The starting design is a 117-residue nanobody that sets all three CDRs against an alanine-rich helix and its surroundings on the target, a bacterial DUF6292 domain-containing protein.

Target sequence: MDPDPDLDFDDAPTRGLQRYVKAVAVELGLAGECTYADPGPPATAYLAVDGNLPSFPDRDLALQWDEEYGWAAAVETRSGEPPIVISYLGGDVLSTPAAVAAFLAALLHDAHPGDPRPIRLRAYGAADDFVDRLSTYPP

Starting nanobody: EVQLVESGGGLVQPGRSLTLSCAASGFTLSGLFMGWYRQAPGKQRELVAAIYGEYPYYADSVKGRFTISRDNAKNSIYLQMNSLRPEDTALYYCAAKGILSPRETYWGQGTQVTVSS

Predicted structure:
Amino acid sequence: MDPDPDLDFDDAPTRGLQRYVKAVAVELGLAGECTYADPGPPATAYLAVDGNLPSFPDRDLALQWDEEYGWAAAVETRSGEPPIVISYLGGDVLSTPAAVAAFLAALLHDAHPGDPRPIRLRAYGAADDFVDRLSTYPP
Amino acid sequence: EVQLVESGGGLVQPGRSLTLSCAASGFTLSGLFMGWYRQAPGKQRELVAAIYGEYPYYADSVKGRFTISRDNAKNSIYLQMNSLRPEDTALYYCAAKGILSPRETYWGQGTQVTVSS
Repeated sequence: MDPDPDLDFDDAPTRGLQRYVKAVAVELGLAGECTYADPGPPATAYLAVDGNLPSFPDRDLALQWDEEYGWAAAVETRSGEPPIVISYLGGDVLSTPAAVAAFLAALLHDAHPGDPRPIRLRAYGAADDFVDRLSTYPP
Repeated sequence: EVQLVESGGGLVQPGRSLTLSCAASGFTLSGLFMGWYRQAPGKQRELVAAIYGEYPYYADSVKGRFTISRDNAKNSIYLQMNSLRPEDTALYYCAAKGILSPRETYWGQGTQVTVSS
């Protein structure tokens, strides 16, 4: 609880997003400066990963997240173009940190997890439990 | 003294089952990506099944037939192989790998599985 709530622009979902992204980064062993979260809408996050996919040994690897499509692994480009998504994790949009780590580890170690095709897991503004789950995400 | 030791291989008839075990010593499995790989004669080594935490992965050729599991108290992983086929014949290796560090890769010596009439 901040001492001056009139100056607190972070609401419960925004604080929850920060906790969720931190939990994922911690599971992966990433430092805070490797992470970025934007409460949106739609909410998004980005993790710079220090490593390379075997199929793209010369390209920087990242994990991306958004509240509609969940986590994806992507490789950076050099032309100012958007990153190229290699695979979407799928399943729960708020996949556990361990599930995200398993996905990344599989990609790095000779497996082909997830799906290269984007599958919308939920719509922004849907009448579901997403906002509640994010808002109460543990510290 | 870091070791991975596989056991449980053998000669079985098609359609039968085997359980492979992999015990680790000198390090703890609980934070690692653990995998079963196999190599048939004249073929490249391929990932068969893997597990990180509670999250398994299976190659398409073994989905529904093989189950990987982890027992952190015994510092071991297992591969239950059901409905075995002749094409499952291979030397099976256990591997332990760090998520972001390929240099933390440990391999066992392998255990032979032969599926034949």

Every structure and effect described here comes from a computed prediction of the interface, not from measurement. Numbering is sequential along each chain and follows no antibody scheme.

In the binder's CDR1, Phe33 lies against target Ala105, Ala106 and His109. In CDR2, Tyr52 and Tyr55 cover the helix around target Ala98 and Ala102, hydrogen bonding to Glu27 and Thr96 respectively. From CDR3, Lys97 meets target His109, Ile99 meets Ala101 and Ala105, and Leu100 reaches Leu28, Leu30 and Leu104. Framework Leu47 rests on target Ala111. Each trial makes swaps in the incumbent, the best binder so far.

Trial 1 is p.Tyr52Gln + p.Tyr55Met + p.Gly98Ser. The tyrosines cover the target helix and bond to Glu27 and Thr96, while Gly98 grazes target His109. The predicted effect is a large drop in binding. The variant cannot be placed reliably, so there are no new contacts to read. Losing both rings is a plausible cause, though no swap is isolated.

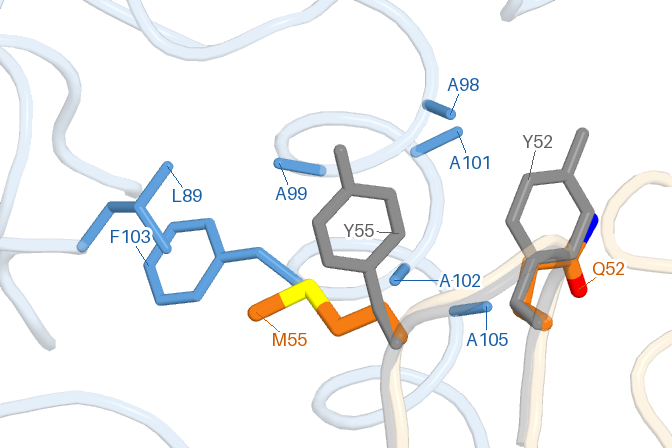
The p.Tyr55Met and p.Tyr52Gln swaps laid onto the earlier pose near target Ala98, Ala99, Ala101 and Ala102, with old side chains gray, new ones orange and target residues blue. In every panel, a dashed line is a polar contact in that particular model; the text counts only contacts that most of the models share.

Trial 2 is p.Phe33His + p.Tyr52Leu + p.Lys97Ser. Phe33 and Lys97 both touch target His109, and Tyr52 bonds to target Glu27. In silico, this set should lower affinity sharply. No dependable pose emerges. Smaller side chains at 33 and 52 may cover the helix poorly, but the blame cannot be divided.

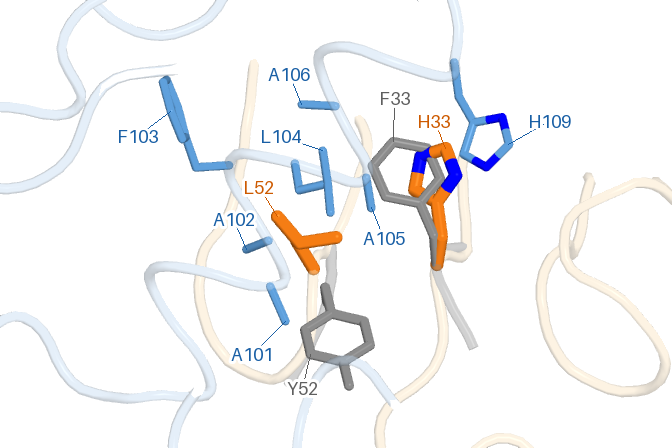
The p.Tyr52Leu and p.Phe33His swaps laid onto the earlier pose beside target Ala101, Ala102, Ala105 and His109.

Trial 3 is p.Met34Leu, at a CDR1 position with no consistent target contact. Predicted binding strength grows, and the swap is kept. Leu34 does not engage the target either, but binder Tyr37 and Leu47 now rest against target Asp110. The benefit is presumably indirect, perhaps through how the neighbouring side chains sit.

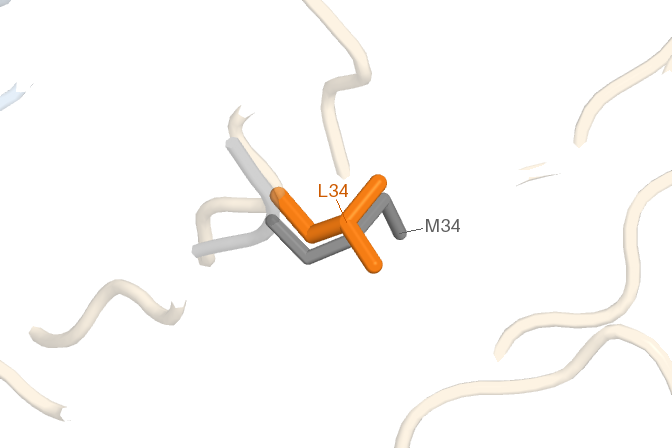
The p.Met34Leu swap, with no target residue near enough to draw.

Trial 4 is p.Phe33Tyr + p.Tyr57Thr + p.Ile99Val. Phe33 covers target Ala105, Ala106 and His109, Tyr57 touches target Ala111, and Ile99 meets target Ala105 with a backbone hydrogen bond to His109. The variant likely ranks below the incumbent. The pose moves: Tyr33 now meets target Pro41 and Tyr124, Thr57 grazes target Asp11, Val99 has no lasting partner, and the contacts with target Asp110 disappear. Together, the swaps seem to loosen the hold on the original site.

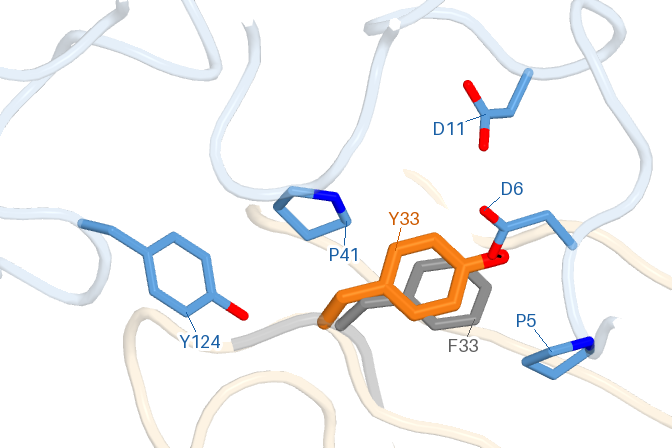
The p.Phe33Tyr swap, with the old binder laid onto the new pose near target Asp11, Pro41 and Tyr124.

Trial 5 is p.Gly98Glu, where the glycine makes a backbone hydrogen bond to target His109. The modelled effect is to reduce binding. Glu98 keeps that bond, so the contacts do not explain the loss. CDR3 may prefer glycine's flexibility or tolerate the added charge poorly.

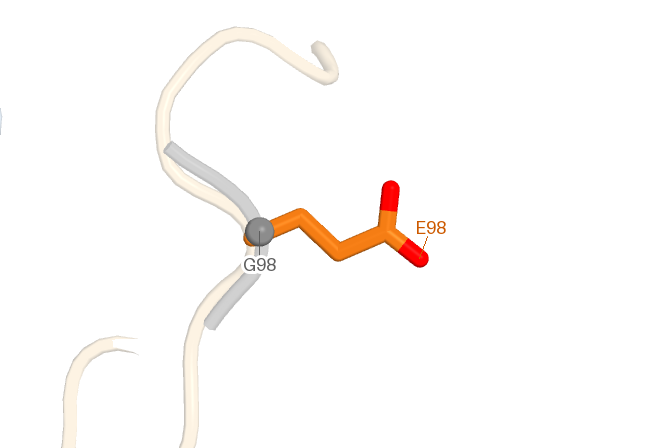
The p.Gly98Glu swap, with no target residue within drawing range.

Trial 6 is p.Tyr55Met + p.Tyr57Val + p.Gly98Gln. Tyr55 bonds to target Thr96, Tyr57 touches target Ala111, and Gly98 has its backbone bond to target His109. By computation, affinity should fall steeply. The variant finds no trustworthy placement. Removing aromatic surface and restricting the loop could both contribute.

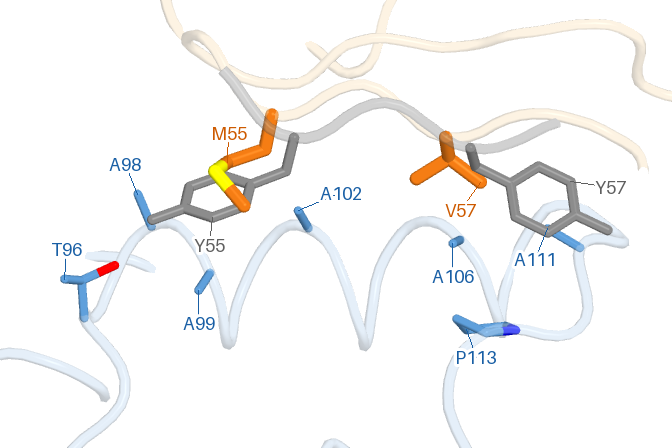
The p.Tyr55Met and p.Tyr57Val swaps near target Thr96, Ala99, Ala102, Ala111 and Pro113.

Trial 7 is p.Tyr52Phe. The tyrosine bonds to target Glu27 and lies over Ala98, Ala101 and Ala102. Predicted binding strength shrinks. Phe52 sits on target Ala101, Ala102 and Ala105, but the Glu27 bond is gone. Since the side chains differ only by a hydroxyl, that polar link probably matters.

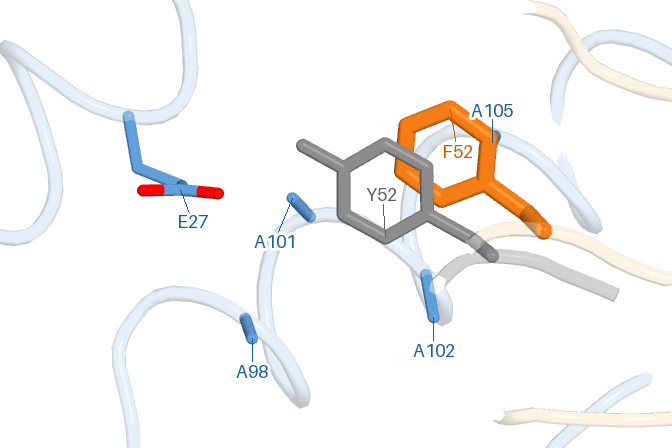
The p.Tyr52Phe swap beside target Glu27, Ala98, Ala101, Ala102 and Ala105.

Trial 8 is p.Tyr55Asp. This tyrosine bonds to target Thr96 and covers Ala98, Ala99 and Ala102. The variant is expected to rank far below the incumbent. Its pose is too uncertain to interpret, but a short carboxylate would probably cover little of this nonpolar patch and be costly to strip of water.

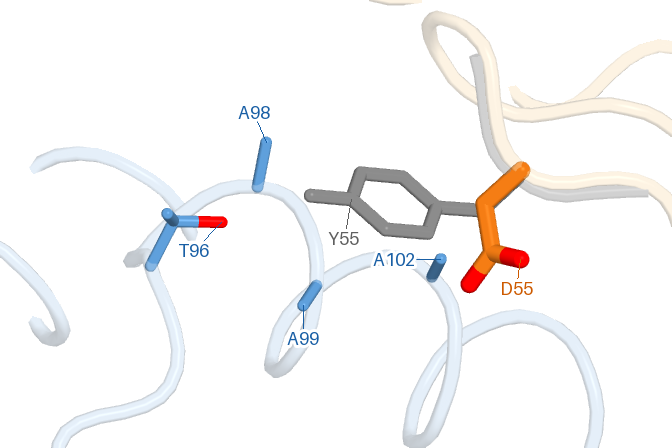
The p.Tyr55Asp swap laid onto the earlier pose by target Thr96, Ala98, Ala99 and Ala102.

Trial 9 is p.Phe33Tyr alone, on the ring facing target Ala105, Ala106 and His109. The predicted effect is to improve binding, and the swap carries forward. Tyr33 has the same partners, leaving the gain unexplained, although a hydroxyl may suit the polar edge near the histidine. The same swap was part of the losing set in trial 4, so a combination can hide a useful change.

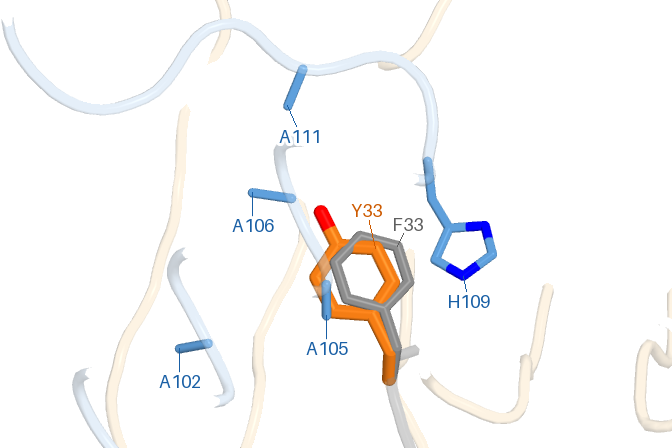
The p.Phe33Tyr swap among target Ala102, Ala105, Ala106, His109 and Ala111.

Trial 10 is p.Gly53Ser + p.Lys97Ser + p.Arg103Lys. Lys97 leans on target His109 and forms a salt bridge with Asp110, while binder Gly53 and Arg103 have no regular partners. In silico, the set should raise affinity, and all three swaps stay. Ser97 hydrogen bonds to target His109, Ser53 brushes target Ala98, and Lys103 remains unengaged. Binder Leu100 gains contact with target Leu104, and Pro102 with target Leu108 and His109. The salt bridge goes, as does the packing of Tyr37 and Leu47 against target Asp110 and of Ile99 against target Leu104. A smaller residue at 97 may let CDR3 settle better, but the credit belongs to the set.

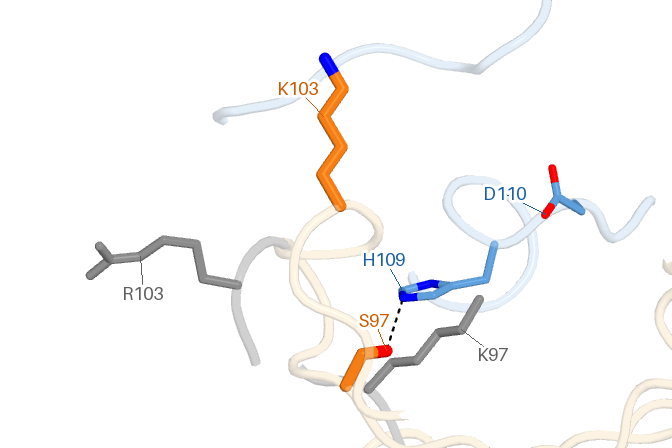
The p.Lys97Ser and p.Arg103Lys swaps with target His109 and Asp110.

Trial 11 is p.Tyr33Val, replacing the ring over target Ala105, Ala106 and His109. Computed binding strength declines. Val33 still reaches target Ala105 and His109 but misses Ala106, suggesting that it is too short to span the patch.

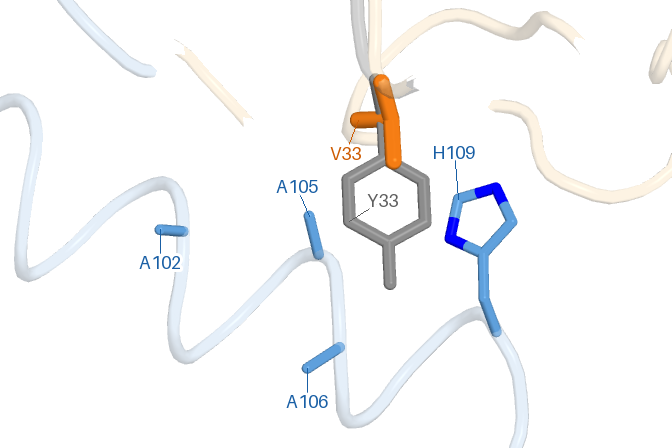
The p.Tyr33Val swap facing target Ala102, Ala105, Ala106 and His109.

Trial 12 is p.Leu29Ile, at a CDR1 residue without a stable target partner. The variant likely ranks alongside the incumbent, which stays. Ile29 also makes no lasting contact, so a conservative change here seems to matter little.

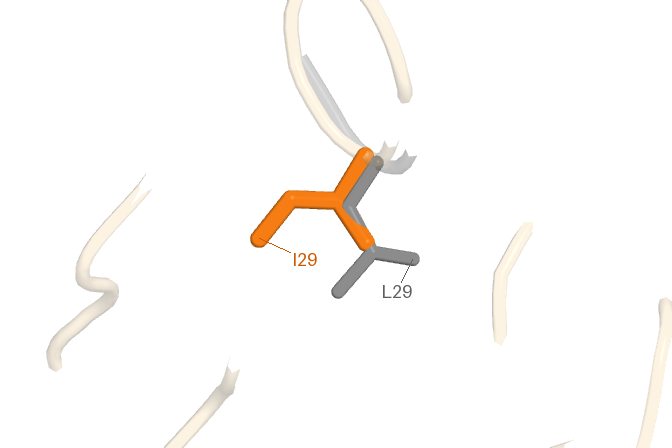
The p.Leu29Ile swap, with no target residue close enough to show.

Trial 13 is p.Tyr33Phe + p.Leu34Met + p.Tyr57Ser. Tyr33 covers target Ala105, Ala106 and His109, and Leu34 has no regular contact. Tyr57 by now lies along target Ala111, His112 and Pro113, bonding to the His112 backbone. The modelled effect is weaker binding. Phe33 keeps its partners and Met34 stays unengaged, while Ser57 merely skims target Ala106. Losing the loop contacts probably hurts, but two earlier gains are undone at the same time.

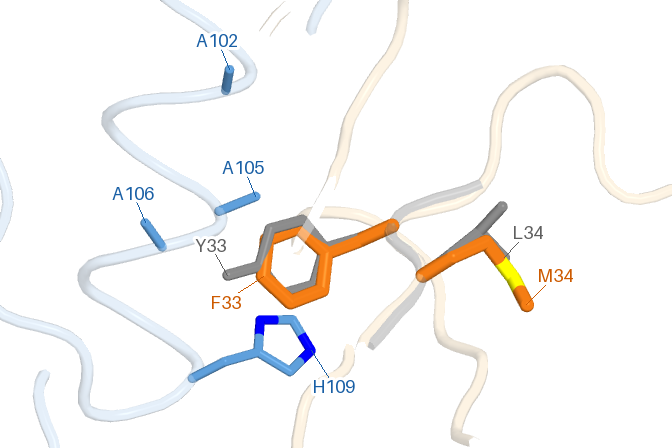
The p.Tyr33Phe and p.Leu34Met swaps with target Ala102, Ala105, Ala106 and His109.

Trial 14 is p.Ile99Tyr, where isoleucine sits against target Leu28 and Ala105. In the model, affinity should drop greatly. Tyr99 keeps those partners, adds target Ala101 and bonds to the backbone of Glu27 and Leu28, while binder Tyr52 loses target Ala98. These contacts hardly explain so large a fall, though the bulky ring may crowd CDR2.

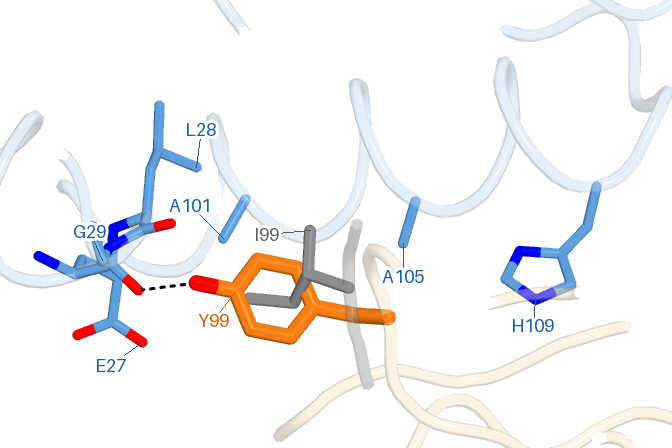
The p.Ile99Tyr swap near target Glu27, Leu28, Ala101 and Ala105.

Trial 15 is p.Leu100Phe, where leucine touches target Leu104. Predicted binding strength holds about level, and the incumbent stays. Phe100 spreads across target Leu28, Val49, Asp50, Leu104 and Leu108. The wider footprint brings no clear gain, perhaps because fitting the ring costs as much as it returns.

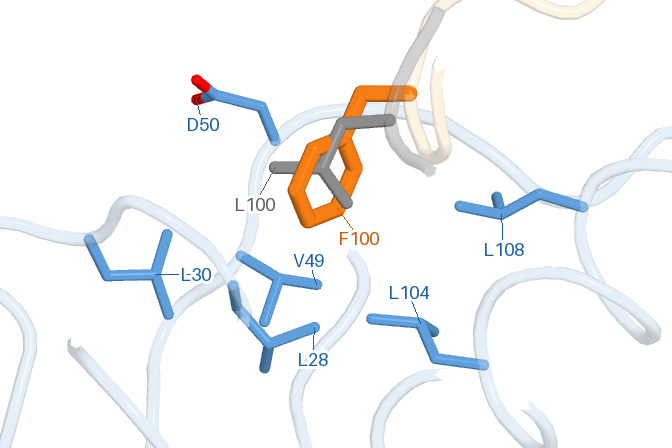
The p.Leu100Phe swap among target Leu28, Val49, Asp50, Leu104 and Leu108.

The best design overall comes from trial 10. It carries p.Phe33Tyr + p.Met34Leu + p.Gly53Ser + p.Lys97Ser + p.Arg103Lys, has a confidently modelled interface, and is predicted to bind far better than the start.

Final sequence: EVQLVESGGGLVQPGRSLTLSCAASGFTLSGLYLGWYRQAPGKQRELVAAIYSEYPYYADSVKGRFTISRDNAKNSIYLQMNSLRPEDTALYYCAASGILSPKETYWGQGTQVTVSS

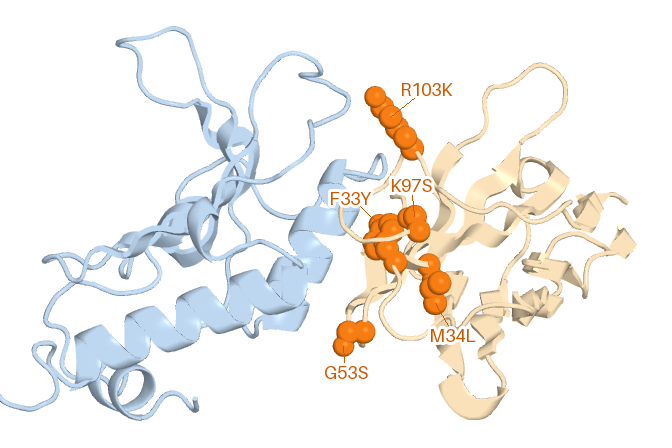
The whole final complex, with the target pale blue, the binder pale orange and side chains that differ from the start as orange spheres.

The predictions favor a binder that lays aromatic rings over the target's alanines and hydrogen bonds around the edges. That means tyrosine at binder position 33 over target Ala105 and Ala106, at 52 for target Glu27, and at 55 for target Thr96. Tyr57 appears to suit the target loop from Ala111 to Pro113, though it is only ever changed in combination. Leucine is preferred to methionine at binder position 34.

In CDR3, they favor Gly98 and Ile99, with Ser97 bonding to target His109 as part of the set that includes Ser53 and Lys103. Binder position 100 accepts leucine or phenylalanine, and a salt bridge to target Asp110 appears dispensable. They argue against valine at 33, losing the hydroxyl at 52, an acidic side chain at 55 or 98, and tyrosine at 99, despite the extra contacts it makes.